Biochemist: What stands out on this target is an arginine on a strand, with two acidic binder residues reaching for it. The target is the small ribosomal subunit protein bS16 from Leptospira, and the binder is a nanobody. Here are both chains, each numbered straight through from its first residue.

Target, bS16: MVKIRLQRTGAKNNPHYRVVAADARSPRDGKFIDILGHYHPAEVKSQTVLDKEKILGWLSKGAQPTGTVLNLIKHEGIWAEYKQSLKK

Starting nanobody: QVQLVESGGGSVQAGGSLRLSCAASGQTFSIDFAGWFRQAPGKEREGVAALDARSGSTYYADSVKGRFTVSLDNAKNTVYLQMNSLKPEDTALYYCAAIVLLRDSSGGEELEQYWGQGTQVTVSA

In silico complex, binder last:
């Protein structure tokens, strides 16, 4: 099962997080499959940068976002677009 | 789950001081990042101060540098915002947020962000 989760970046002096697709059994800081965006909670502007096309692709494959990632996806309008894509 | 509860808000004259507290409680967790945000009526929410719990590094909006200090007491899981030399422009609803590392009973770990309910700060001229 694939999750879409936050991963802390390796940068020491900057509280940055990546949004990644990863196997649910992988450790938090371990191997990931793909980078789907960045989250900078301390930034005034451009706090959240998400790759919409990658995220829609992973969601359509059944990837499960964590609660925090789901909130980010909703705020960026991607969740609404995903739900619309499920309708025919 | 983790709950964040702010306290310490209130009314103060310009030039005064307030100290906000944000107590984190819940299941097994550690704080990875903590930040203070504020929103005045009709304005967008803005970041005020932040602390990287791993390095201890702090970050401040230009409008509050030199006046505000963020800190963390790990023993109490409490984040503080010391606000000095307050100005009417600092009037806002202040929120804390934290990204915490949660451990479940199976040893799995996830980073999750939580928000407090907000505490009002009003600075009169």
């Amino acid at each position: 099962m694939v999750k879409i989760r936050l991963q802390r970046t390796g940068a020491k002096n900057n509280p940055h997080y990546r949004v990644v697709a990863a196997d649910a059994r992988s450790p938090r800081d371990g191997k990931f499959i793909d980078i789907l965006g960045h989250y900078h909670p301390a930034e005034v502007k451009s706090q959240t940068v998400l790759d919409k096309e990658k995220i829609l692709g992973w969601l359509s494959k059944g990837a499960q976002p964590t609660g925090t990632v789901l909130n980010l996806i909703k705020h960026e309008g991607i969740w609404a677009e995903y739900k619309q894509s499920l309708k025919k | 789950q983790v709950q964040l509860v702010e306290s310490g808000g209130g009314s103060v004259q310009a030039g005064g001081s307030l100290r906000l507290s944000c107590a984190a409680s819940g299941q097994t967790f550690s704080i990875d990042f903590a930040g203070w945000f504020r929103q005045a009526p009709g304005k967008e929410r803005e970041g005020v101060a932040a602390l990287d719990a791993r390095s201890g590094s702090t970050y401040y909006a230009d409008s509050v540098k030199g006046r505000f200090t963020v800190s963390l007491d790990n023993a109490k899981n409490t984040v503080y915002l010391q606000m000095n030399s307050l100005k009417p422009e600092d009037t806002a609803l202040y929120y804390c947020a934290a990204i915490v590392l949660l451990r479940d009973s199976s040893g799995g770990e996830e980073l999750e962000q939580y928000w407090g309910q907000g505490t009002q700060v009003t600075v009169s001229a």

Structural biologist: That arginine is the target's Arg8. In the starting model, binder Asp32 in CDR1 and Asp52 in CDR2 both form salt bridges with it, and Asp32 also hydrogen-bonds to the target's Tyr17. Around it lie a greasy patch of Pro15, Pro41 and Ala42, more basic residues, and Thr68. Bear in mind that structures and binding changes alike are computed, and no measurement has confirmed the direction of any of them.

Biochemist: Then take CDR3 first, with Ile99→Asn and Leu101→Asp together. Ile99 packs against the target's Tyr17, Tyr39 and Pro41, and Leu101 against its Arg28. Tighter or looser binding after the pair?

Structural biologist: Much looser, by prediction, so the starting design remains the running best. The model finds no believable placement for this variant, so there are no new contacts to read. Swapping two greasy side chains for polar ones probably costs packing, but the pair can't tell us which mutation matters more.

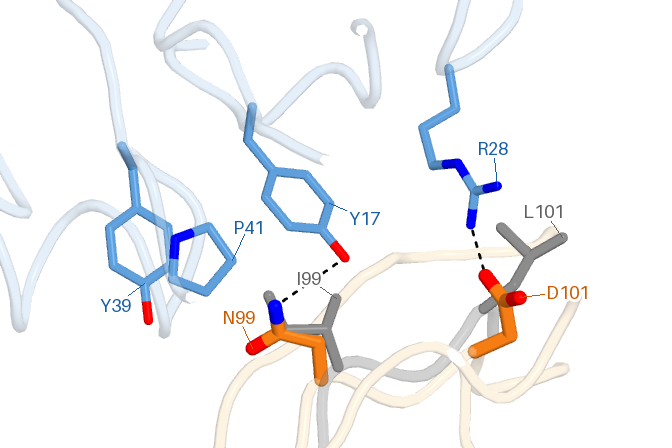
Close-up of Ile99→Asn and Leu101→Asp, with the old side chains in gray, the new ones in orange, and the target's Tyr17, Arg28, Tyr39 and Pro41 in blue. Only one of the repeated predictions is pictured each time, with dashes for its possible hydrogen bonds; the text goes by what most predictions agree on, which may be fewer bonds.

Biochemist: Next, Phe33→Gly in CDR1 with Gln113→Arg in CDR3. Phe33 packs on the target's Pro15, Pro41 and Ala42. Gln113 hydrogen-bonds to Tyr39 and packs on it, while its backbone hydrogen-bonds to Thr68. What do these two do to binding?

Structural biologist: They are predicted to weaken it severely, and the starting design stays in place. Again the predicted complex is too uncertain to give new contacts. Glycine has no side chain to cover that greasy patch, which is a likely part of the trouble, though the arginine may contribute just as much.

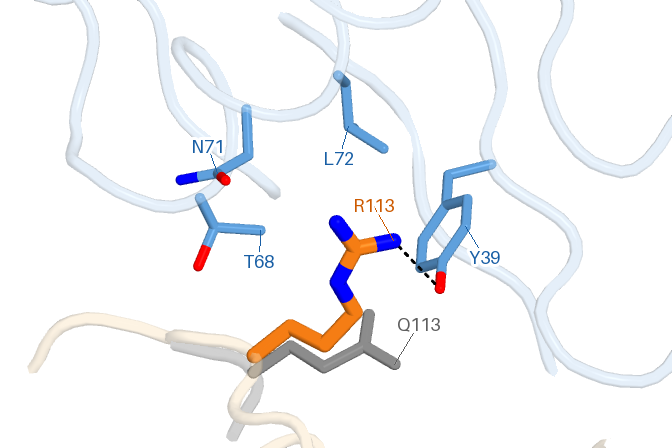
Close-up of Gln113→Arg, with the target's Tyr39, Thr68, Asn71 and Leu72.

Biochemist: Now a triple: Phe33→Leu, Tyr59→Gln and Gly108→Tyr. Phe33 we've met. Tyr59, in CDR2, hydrogen-bonds to the backbone of the target's Asn13 and packs on Pro15. Gly108, in CDR3, has no steady contact. Should this be considered a gain-of-binding variant?

Structural biologist: Yes, a plain gain is predicted, and all three mutations carry forward as the new running best. Leu33 packs on Tyr17, Pro41 and Ala42, Gln59 makes only light contact with Asn13 and Ala42, and Tyr108 now lies against the target's Arg25. Elsewhere, Ala50 picks up packing on Ala42, and Glu112 gains a hydrogen bond to the backbone of Gly67. The new tyrosine surface may help, but nothing here separates the three.

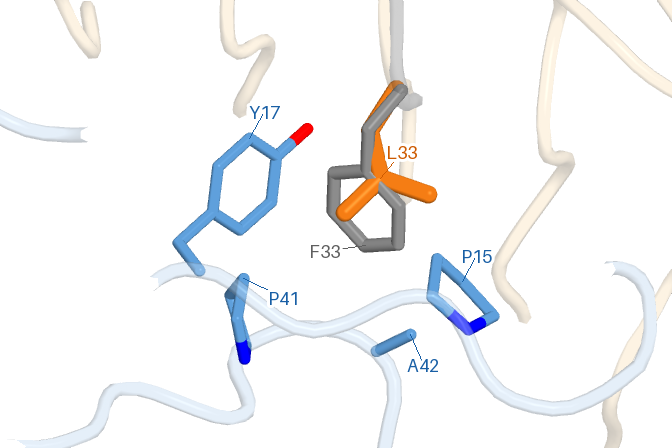
Close-up of Phe33→Leu, with the target's Pro15, Tyr17, Pro41 and Ala42.

Biochemist: On that background, Asp32→Trp. The aspartate holds the salt bridge with Arg8 and the hydrogen bond to Tyr17. Tighter or looser?

Structural biologist: Much looser, the predictions say, so the triple mutant stays the running best. No dependable pose emerges for Trp32. The simplest inference is that a large neutral ring can't replace a negative charge facing Arg8.

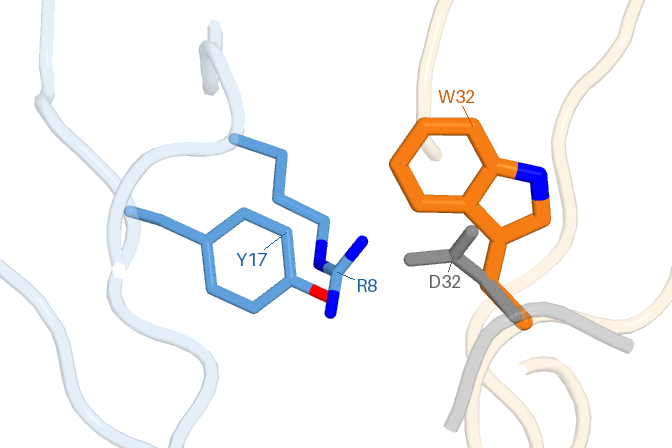
Close-up of Asp32→Trp, with the target's Arg8 and Tyr17.

Biochemist: Back to position 33, this time Leu33→Ala. The leucine packs on Tyr17, Pro41 and Ala42. What does trimming it do to binding?

Structural biologist: It is predicted to weaken binding, plainly but not drastically, so Leu33 stays. Ala33 only grazes Tyr17 and Ala42. Gln59 gains packing on the target's Glu43, but Ser55 and Glu112 each lose a hydrogen bond to the target's backbone, at Lys12 and Gly67 respectively. The small side chain probably leaves the greasy patch poorly covered.

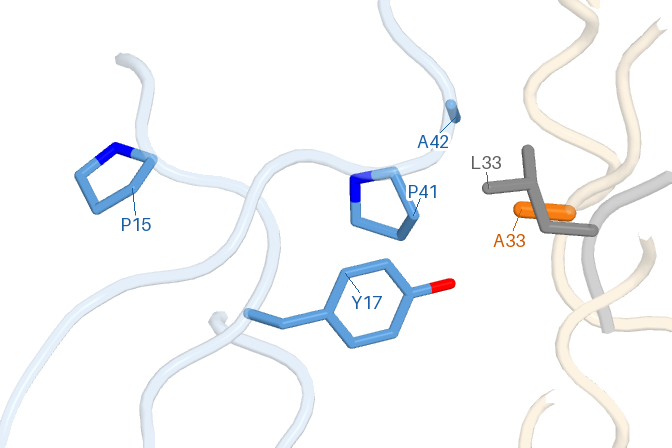
Close-up of Leu33→Ala, with the target's Pro15, Tyr17, Pro41 and Ala42.

Biochemist: Ser57→Asn, in CDR2, then. The serine has only slight contact with the target's Lys12 and Asn13. Is it a gain-of-binding variant?

Structural biologist: No, binding is predicted to be about neutral, and the running best doesn't change. Asn57 touches the same two residues just as lightly. One small polar side chain replaces another at the edge, so little probably depends on it.

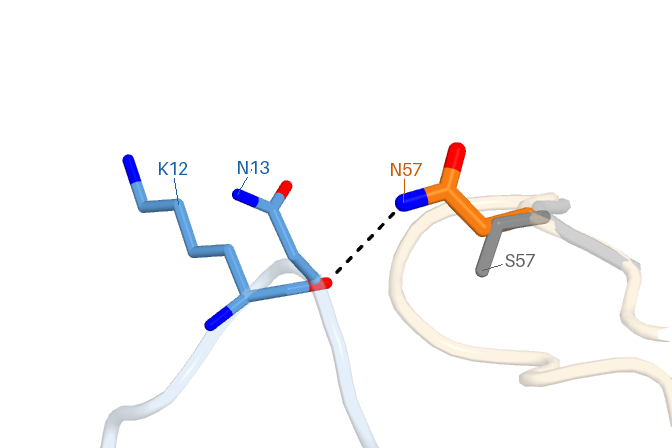
Close-up of Ser57→Asn, with the target's Lys12 and Asn13.

Biochemist: Another triple: Asp32→Leu, Glu109→Trp and Glu112→Asn. Asp32 has its salt bridge and hydrogen bond. Glu109, in CDR3, now only brushes Arg28. Glu112 hydrogen-bonds to the backbone of Gly67 and Thr68 and to Thr68's side chain. Tighter or looser?

Structural biologist: Much looser in the predictions, and none of the three is kept. The model can't place this variant with any assurance. Removing the charge opposite Arg8 is a reasonable suspect, given the Asp32→Trp result, but the triple doesn't assign blame to any one mutation.

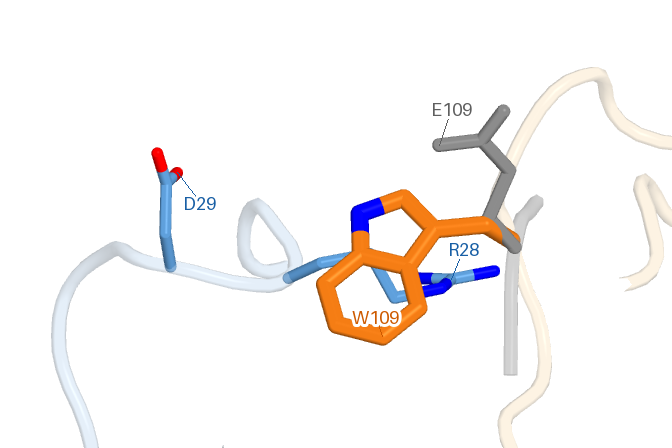
Close-up of Glu109→Trp, laid onto the earlier design's pose, with the target's Arg28 and Asp29.

Biochemist: Then Leu33→Tyr, Gln59→Tyr and Tyr108→Asn. The leucine has its greasy packing, Gln59 makes its light contacts, and Tyr108 sits on Arg25. What does this set do to binding?

Structural biologist: It weakens binding in the predictions, by a plain margin, so the running best is unchanged. Yet Tyr33 packs on Pro15, Pro41 and Ala42 and hydrogen-bonds to Ala42's backbone, and Tyr59 recovers its starting contacts with Asn13 and Pro15. Asn108 has no steady contact. Losing the tyrosine at 108 may be what hurts, but that's only a guess in a mixed variant.

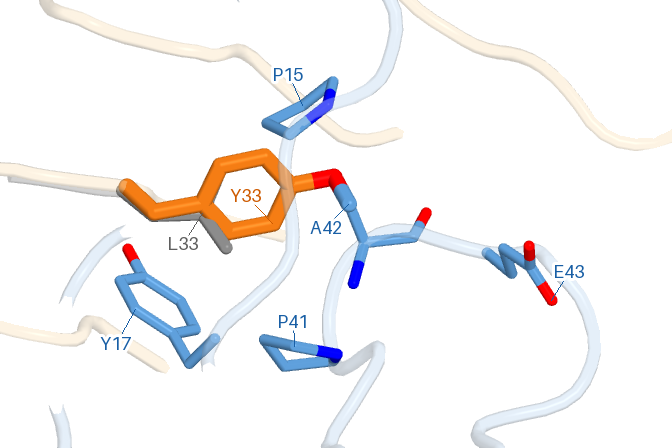
Close-up of Leu33→Tyr, with the target's Pro15, Tyr17, Pro41, Ala42 and Glu43.

Biochemist: Gln113→Met alone, now. The glutamine hydrogen-bonds to Tyr39, packs on it, and uses its backbone to reach Thr68. Should we expect a gain of binding?

Structural biologist: No, a large loss is predicted, and Gln113 stays. Met113 keeps both the packing on Tyr39 and the backbone hydrogen bond to Thr68. What it lacks is the side-chain hydrogen bond to Tyr39, because methionine has no polar group to match. That probably matters, though hydrogen bonds to the target's backbone from Gly47 and Glu112 disappear too.

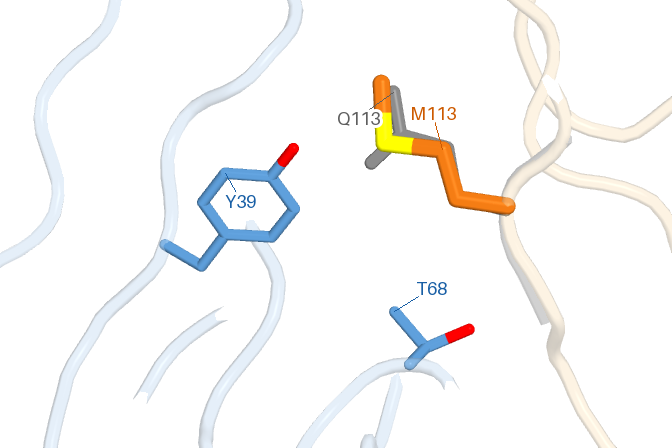
Close-up of Gln113→Met, with the target's Tyr39 and Thr68.

Biochemist: Let's return to the second aspartate, with Asp52→Gly. It forms a salt bridge with Arg8 and packs on Pro15. Tighter or looser without that side chain?

Structural biologist: Looser, according to the predictions, by a plain margin, and Asp52 is retained. Gly52 has no steady contact, and neighboring Arg54 also loses its packing on Arg8. Ser57 gains a hydrogen bond to Asn13's backbone and Ile99 regains packing on Tyr39, but that doesn't seem to compensate. Glycine offers neither charge nor surface here.

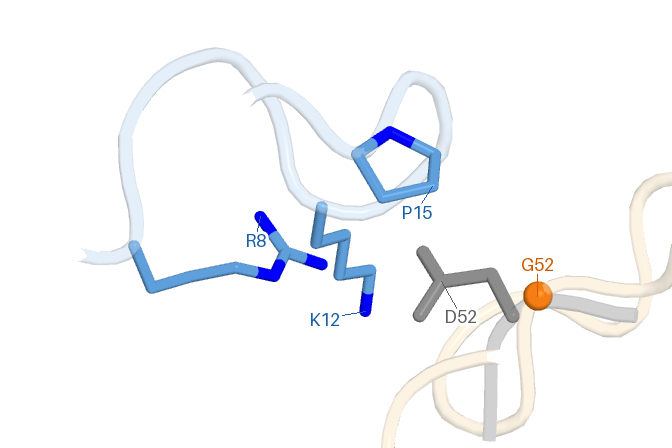
Close-up of Asp52→Gly, with the target's Arg8, Lys12 and Pro15.

Biochemist: And Glu112→Thr by itself? The glutamate makes those hydrogen bonds to Gly67 and Thr68. What does the mutation do to binding?

Structural biologist: It is predicted to weaken binding plainly, so Glu112 stays. Thr112 just grazes Thr68. Tyr108 and Glu110 pick up packing on Ala24 and Thr66, but Glu110 loses its salt bridge with Arg5. The shorter side chain probably can't keep up the glutamate's hydrogen bonding.

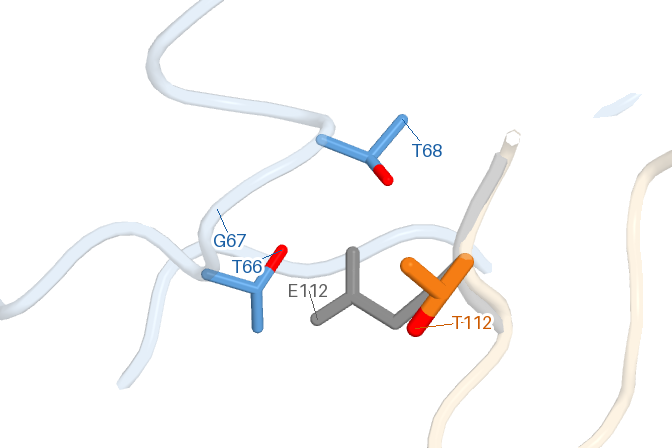
Close-up of Glu112→Thr, with the target's Thr66, Gly67 and Thr68.

Biochemist: Next come Asp32→Leu, Asp52→Asn and Ser55→Gly. Both aspartates have salt bridges with Arg8, and Ser55, in CDR2, hydrogen-bonds to Lys12's backbone. Is this a gain-of-binding variant?

Structural biologist: No, it's a large predicted loss, and the running best stands. There is no reliable pose to interpret. Both negative charges facing Arg8 are gone at once, which likely hurts, but the share of each mutation is unknown.

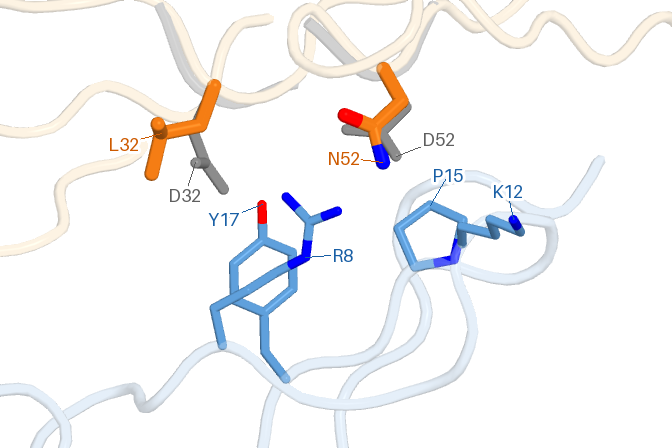
Close-up of Asp52→Asn and Asp32→Leu, laid onto the earlier design's pose, with the target's Arg8, Lys12, Pro15 and Tyr17.

Biochemist: Asp32→Trp returns, now with Glu110→Ser. Besides Asp32's contacts, this removes a CDR3 glutamate that forms salt bridges with the target's Lys3 and Arg5. Tighter or looser?

Structural biologist: Much looser, as modelled, and neither mutation is kept. The placement is once more too doubtful to read. Asp32→Trp is already predicted to be very damaging alone, so this says little about Glu110 itself, even though losing a charge beside Lys3 and Arg5 sounds unfavorable.

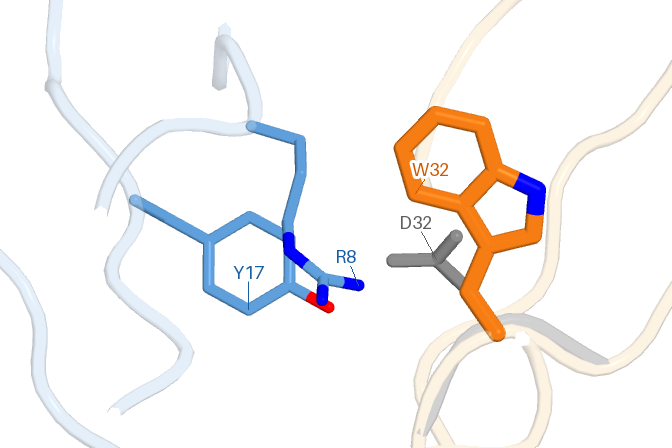
Close-up of Asp32→Trp, laid onto the earlier design's pose, with the target's Arg8 and Tyr17.

Biochemist: Glu109→Trp appeared earlier in a triple. What does it do to binding alone, given that Glu109 only brushes Arg28?

Structural biologist: It strengthens binding in the predictions, plainly, and becomes part of the new running best. Oddly, Trp109 itself only skims Arg5 and Arg28. The clearer gains lie elsewhere: Asp104 forms a salt bridge with Lys3, Tyr108 adds packing on Ala24, and Glu110 adds packing on Thr66. The tryptophan's own contacts don't explain the improvement.

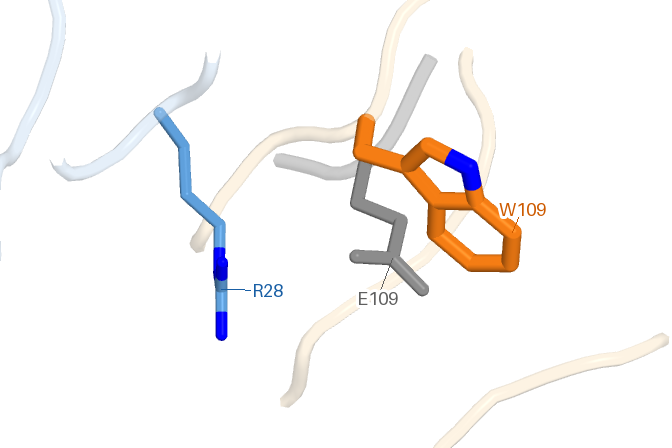
Close-up of Glu109→Trp, with the target's Arg28.

Biochemist: With Trp109 in place, consider Asp32→Trp, Ser55→Thr and Leu111→Asp. Asp32 keeps its usual contacts, Ser55 now touches Lys12 only lightly, and Leu111, in CDR3, packs on the target's Leu6, Gln7 and Tyr17. Should this count as a gain of binding?

Structural biologist: No, binding is predicted to drop sharply, and the running best holds. No convincing arrangement comes out of the model. The lost charge at 32 is again a likely contributor, while the effects of the other two can't be separated from it.

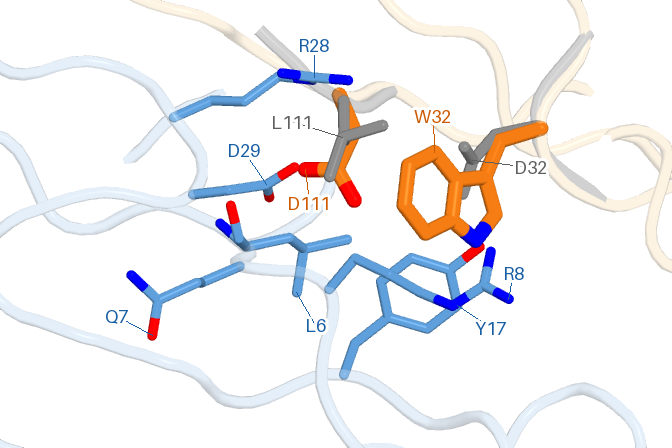
Close-up of Leu111→Asp and Asp32→Trp, laid onto the earlier design's pose, with the target's Leu6, Gln7, Arg8, Tyr17, Arg28 and Asp29.

Biochemist: So take Leu111→Asp alone, away from that same greasy packing. Tighter or looser?

Structural biologist: Much looser, by prediction, so Leu111 stays. This one is instructive, because Asp111 gains a whole set of hydrogen bonds, to Leu6, Thr66, Gly67 and Thr68. But packing on Gln7 and Tyr17 is gone, and so is Glu110's salt bridge with Arg5. Putting a charge where a greasy side chain sat is probably costly, and the extra hydrogen bonds don't appear to repay it.

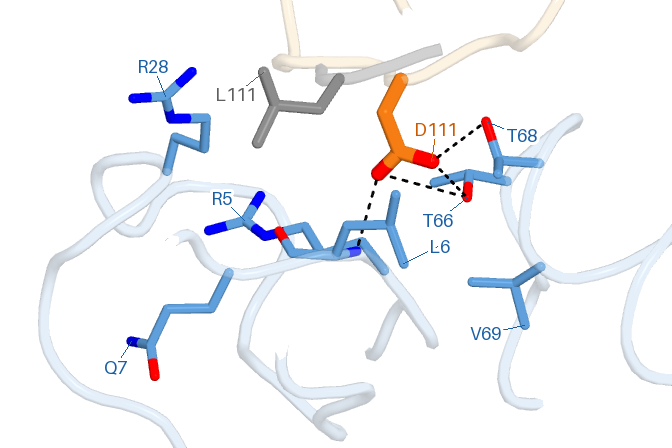
Close-up of Leu111→Asp, with the target's Arg5, Leu6, Gln7, Arg28, Thr66, Thr68 and Val69.

Biochemist: Now Leu33→Phe with Asp52→Tyr. Leu33 currently packs on Pro41 and Ala42, and Asp52 has its Arg8 salt bridge and Pro15 packing. What does the pair do to binding?

Structural biologist: It is predicted to strengthen binding plainly, and both mutations carry forward in a new running best. Phe33 packs on Tyr17, Pro41 and Ala42. Tyr52 gives up the salt bridge but packs on Pro15, His16 and Pro41 and hydrogen-bonds to Pro15's backbone. Framework Phe37 also gains packing on Val44. Broader aromatic coverage probably outweighs the lost charge, with Asp32 still facing Arg8, though the two mutations aren't separated.

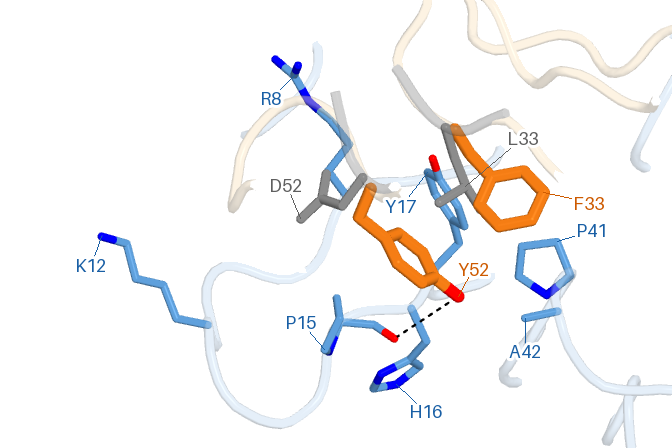
Close-up of Asp52→Tyr and Leu33→Phe, with the target's Arg8, Lys12, Pro15, His16, Tyr17, Pro41 and Ala42.

Biochemist: On top of that, Ala50→Pro, Tyr52→Lys and Tyr108→Arg. Ala50, in CDR2, packs on Ala42, Tyr52 has the contacts you just gave, and Tyr108 lies on Ala24 and Arg25. A gain-of-binding variant?

Structural biologist: No, a large loss is predicted, and the running best is untouched. Pro50 still packs on Ala42, but Lys52 keeps only Pro15. Arg108 hydrogen-bonds to the backbone of Ala24 and Arg25 and packs on Arg25. Two added positive charges probably suit this basic surface badly, though the proline could share the blame.

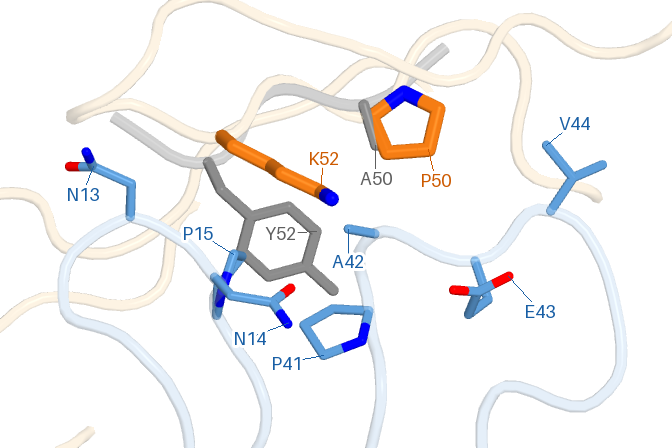
Close-up of Tyr52→Lys and Ala50→Pro, with the old binder laid onto the new pose and the target's Asn13, Asn14, Pro15, Pro41, Ala42, Glu43 and Val44.

Biochemist: And Phe33→Tyr, from packing on Tyr17, Pro41 and Ala42? Tighter or looser?

Structural biologist: Neither, really; the predicted change is negligible, and Phe33 is kept. Tyr33 packs on the same three residues. Both rings are large and aromatic, which probably explains the tie.

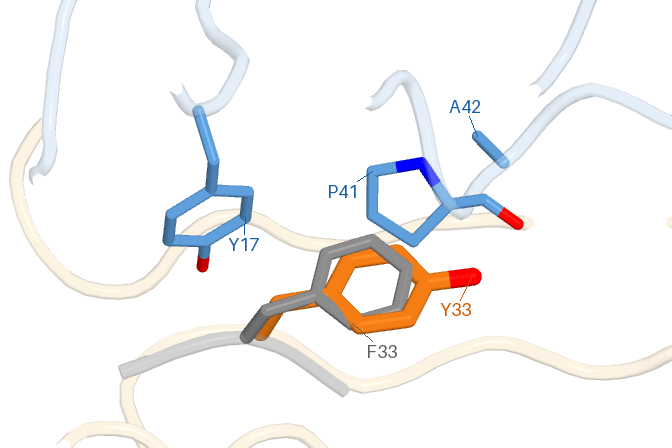
Close-up of Phe33→Tyr, with the target's Tyr17, Pro41 and Ala42.

Biochemist: Which design ends up as the overall best?

Structural biologist: The one with Phe33 and Tyr52 in place, from just before those two unsuccessful challenges. Compared with the start, it carries Asp52→Tyr, Tyr59→Gln, Gly108→Tyr and Glu109→Trp; position 33 has gone from phenylalanine to leucine and back. Its predicted binding is far stronger than the starting design's.

Final nanobody: QVQLVESGGGSVQAGGSLRLSCAASGQTFSIDFAGWFRQAPGKEREGVAALYARSGSTQYADSVKGRFTVSLDNAKNTVYLQMNSLKPEDTALYYCAAIVLLRDSSGYWELEQYWGQGTQVTVSA

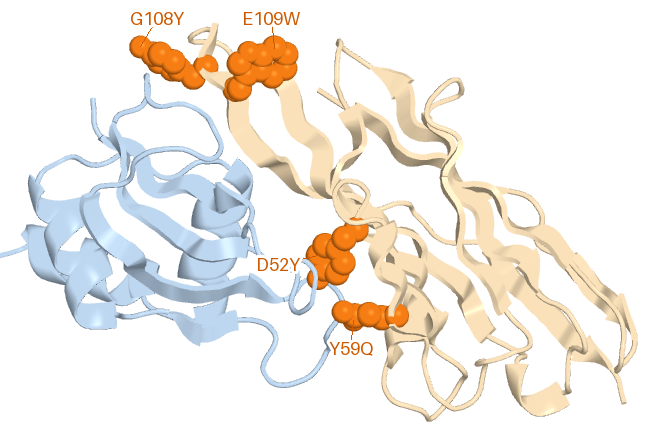
The whole final complex, with the target in pale blue, the binder in pale orange, and the side chains that differ from the start shown as orange spheres.

Biochemist: So what does this target want from a binder?

Structural biologist: The predictions favor a negative charge at 32, facing Arg8 and within hydrogen-bonding reach of Tyr17; every variant without it fares far worse, and tryptophan does so alone. Position 33 favors a large greasy or aromatic side chain over Pro41 and Ala42. Alanine is too small, while phenylalanine and tyrosine are about equal in the final setting.

At 52, glycine is unfavorable, and tyrosine looks best, although it arrived together with Phe33. In CDR3, position 111 favors leucine over aspartate, 112 favors glutamate for its hydrogen bonds near Thr68, and 113 favors glutamine, which both packs on Tyr39 and hydrogen-bonds to it. Tryptophan at 109 helps for reasons its contacts don't show.

Biochemist: And what stays uncertain, or is best avoided?

Structural biologist: Tyrosine at 108 appears in the better designs, but it was never tested alone. Greasy residues at 99 and 101, and glutamate at 110, make sensible contacts, yet they too were changed only in combination. What the predictions advise against is removing the charge at 32, burying a new one at 111, or shrinking the side chain at 33. Extra positive charge also looks risky beside so many arginines and lysines. And a longer list of hydrogen bonds doesn't guarantee stronger predicted binding, as Leu111→Asp shows.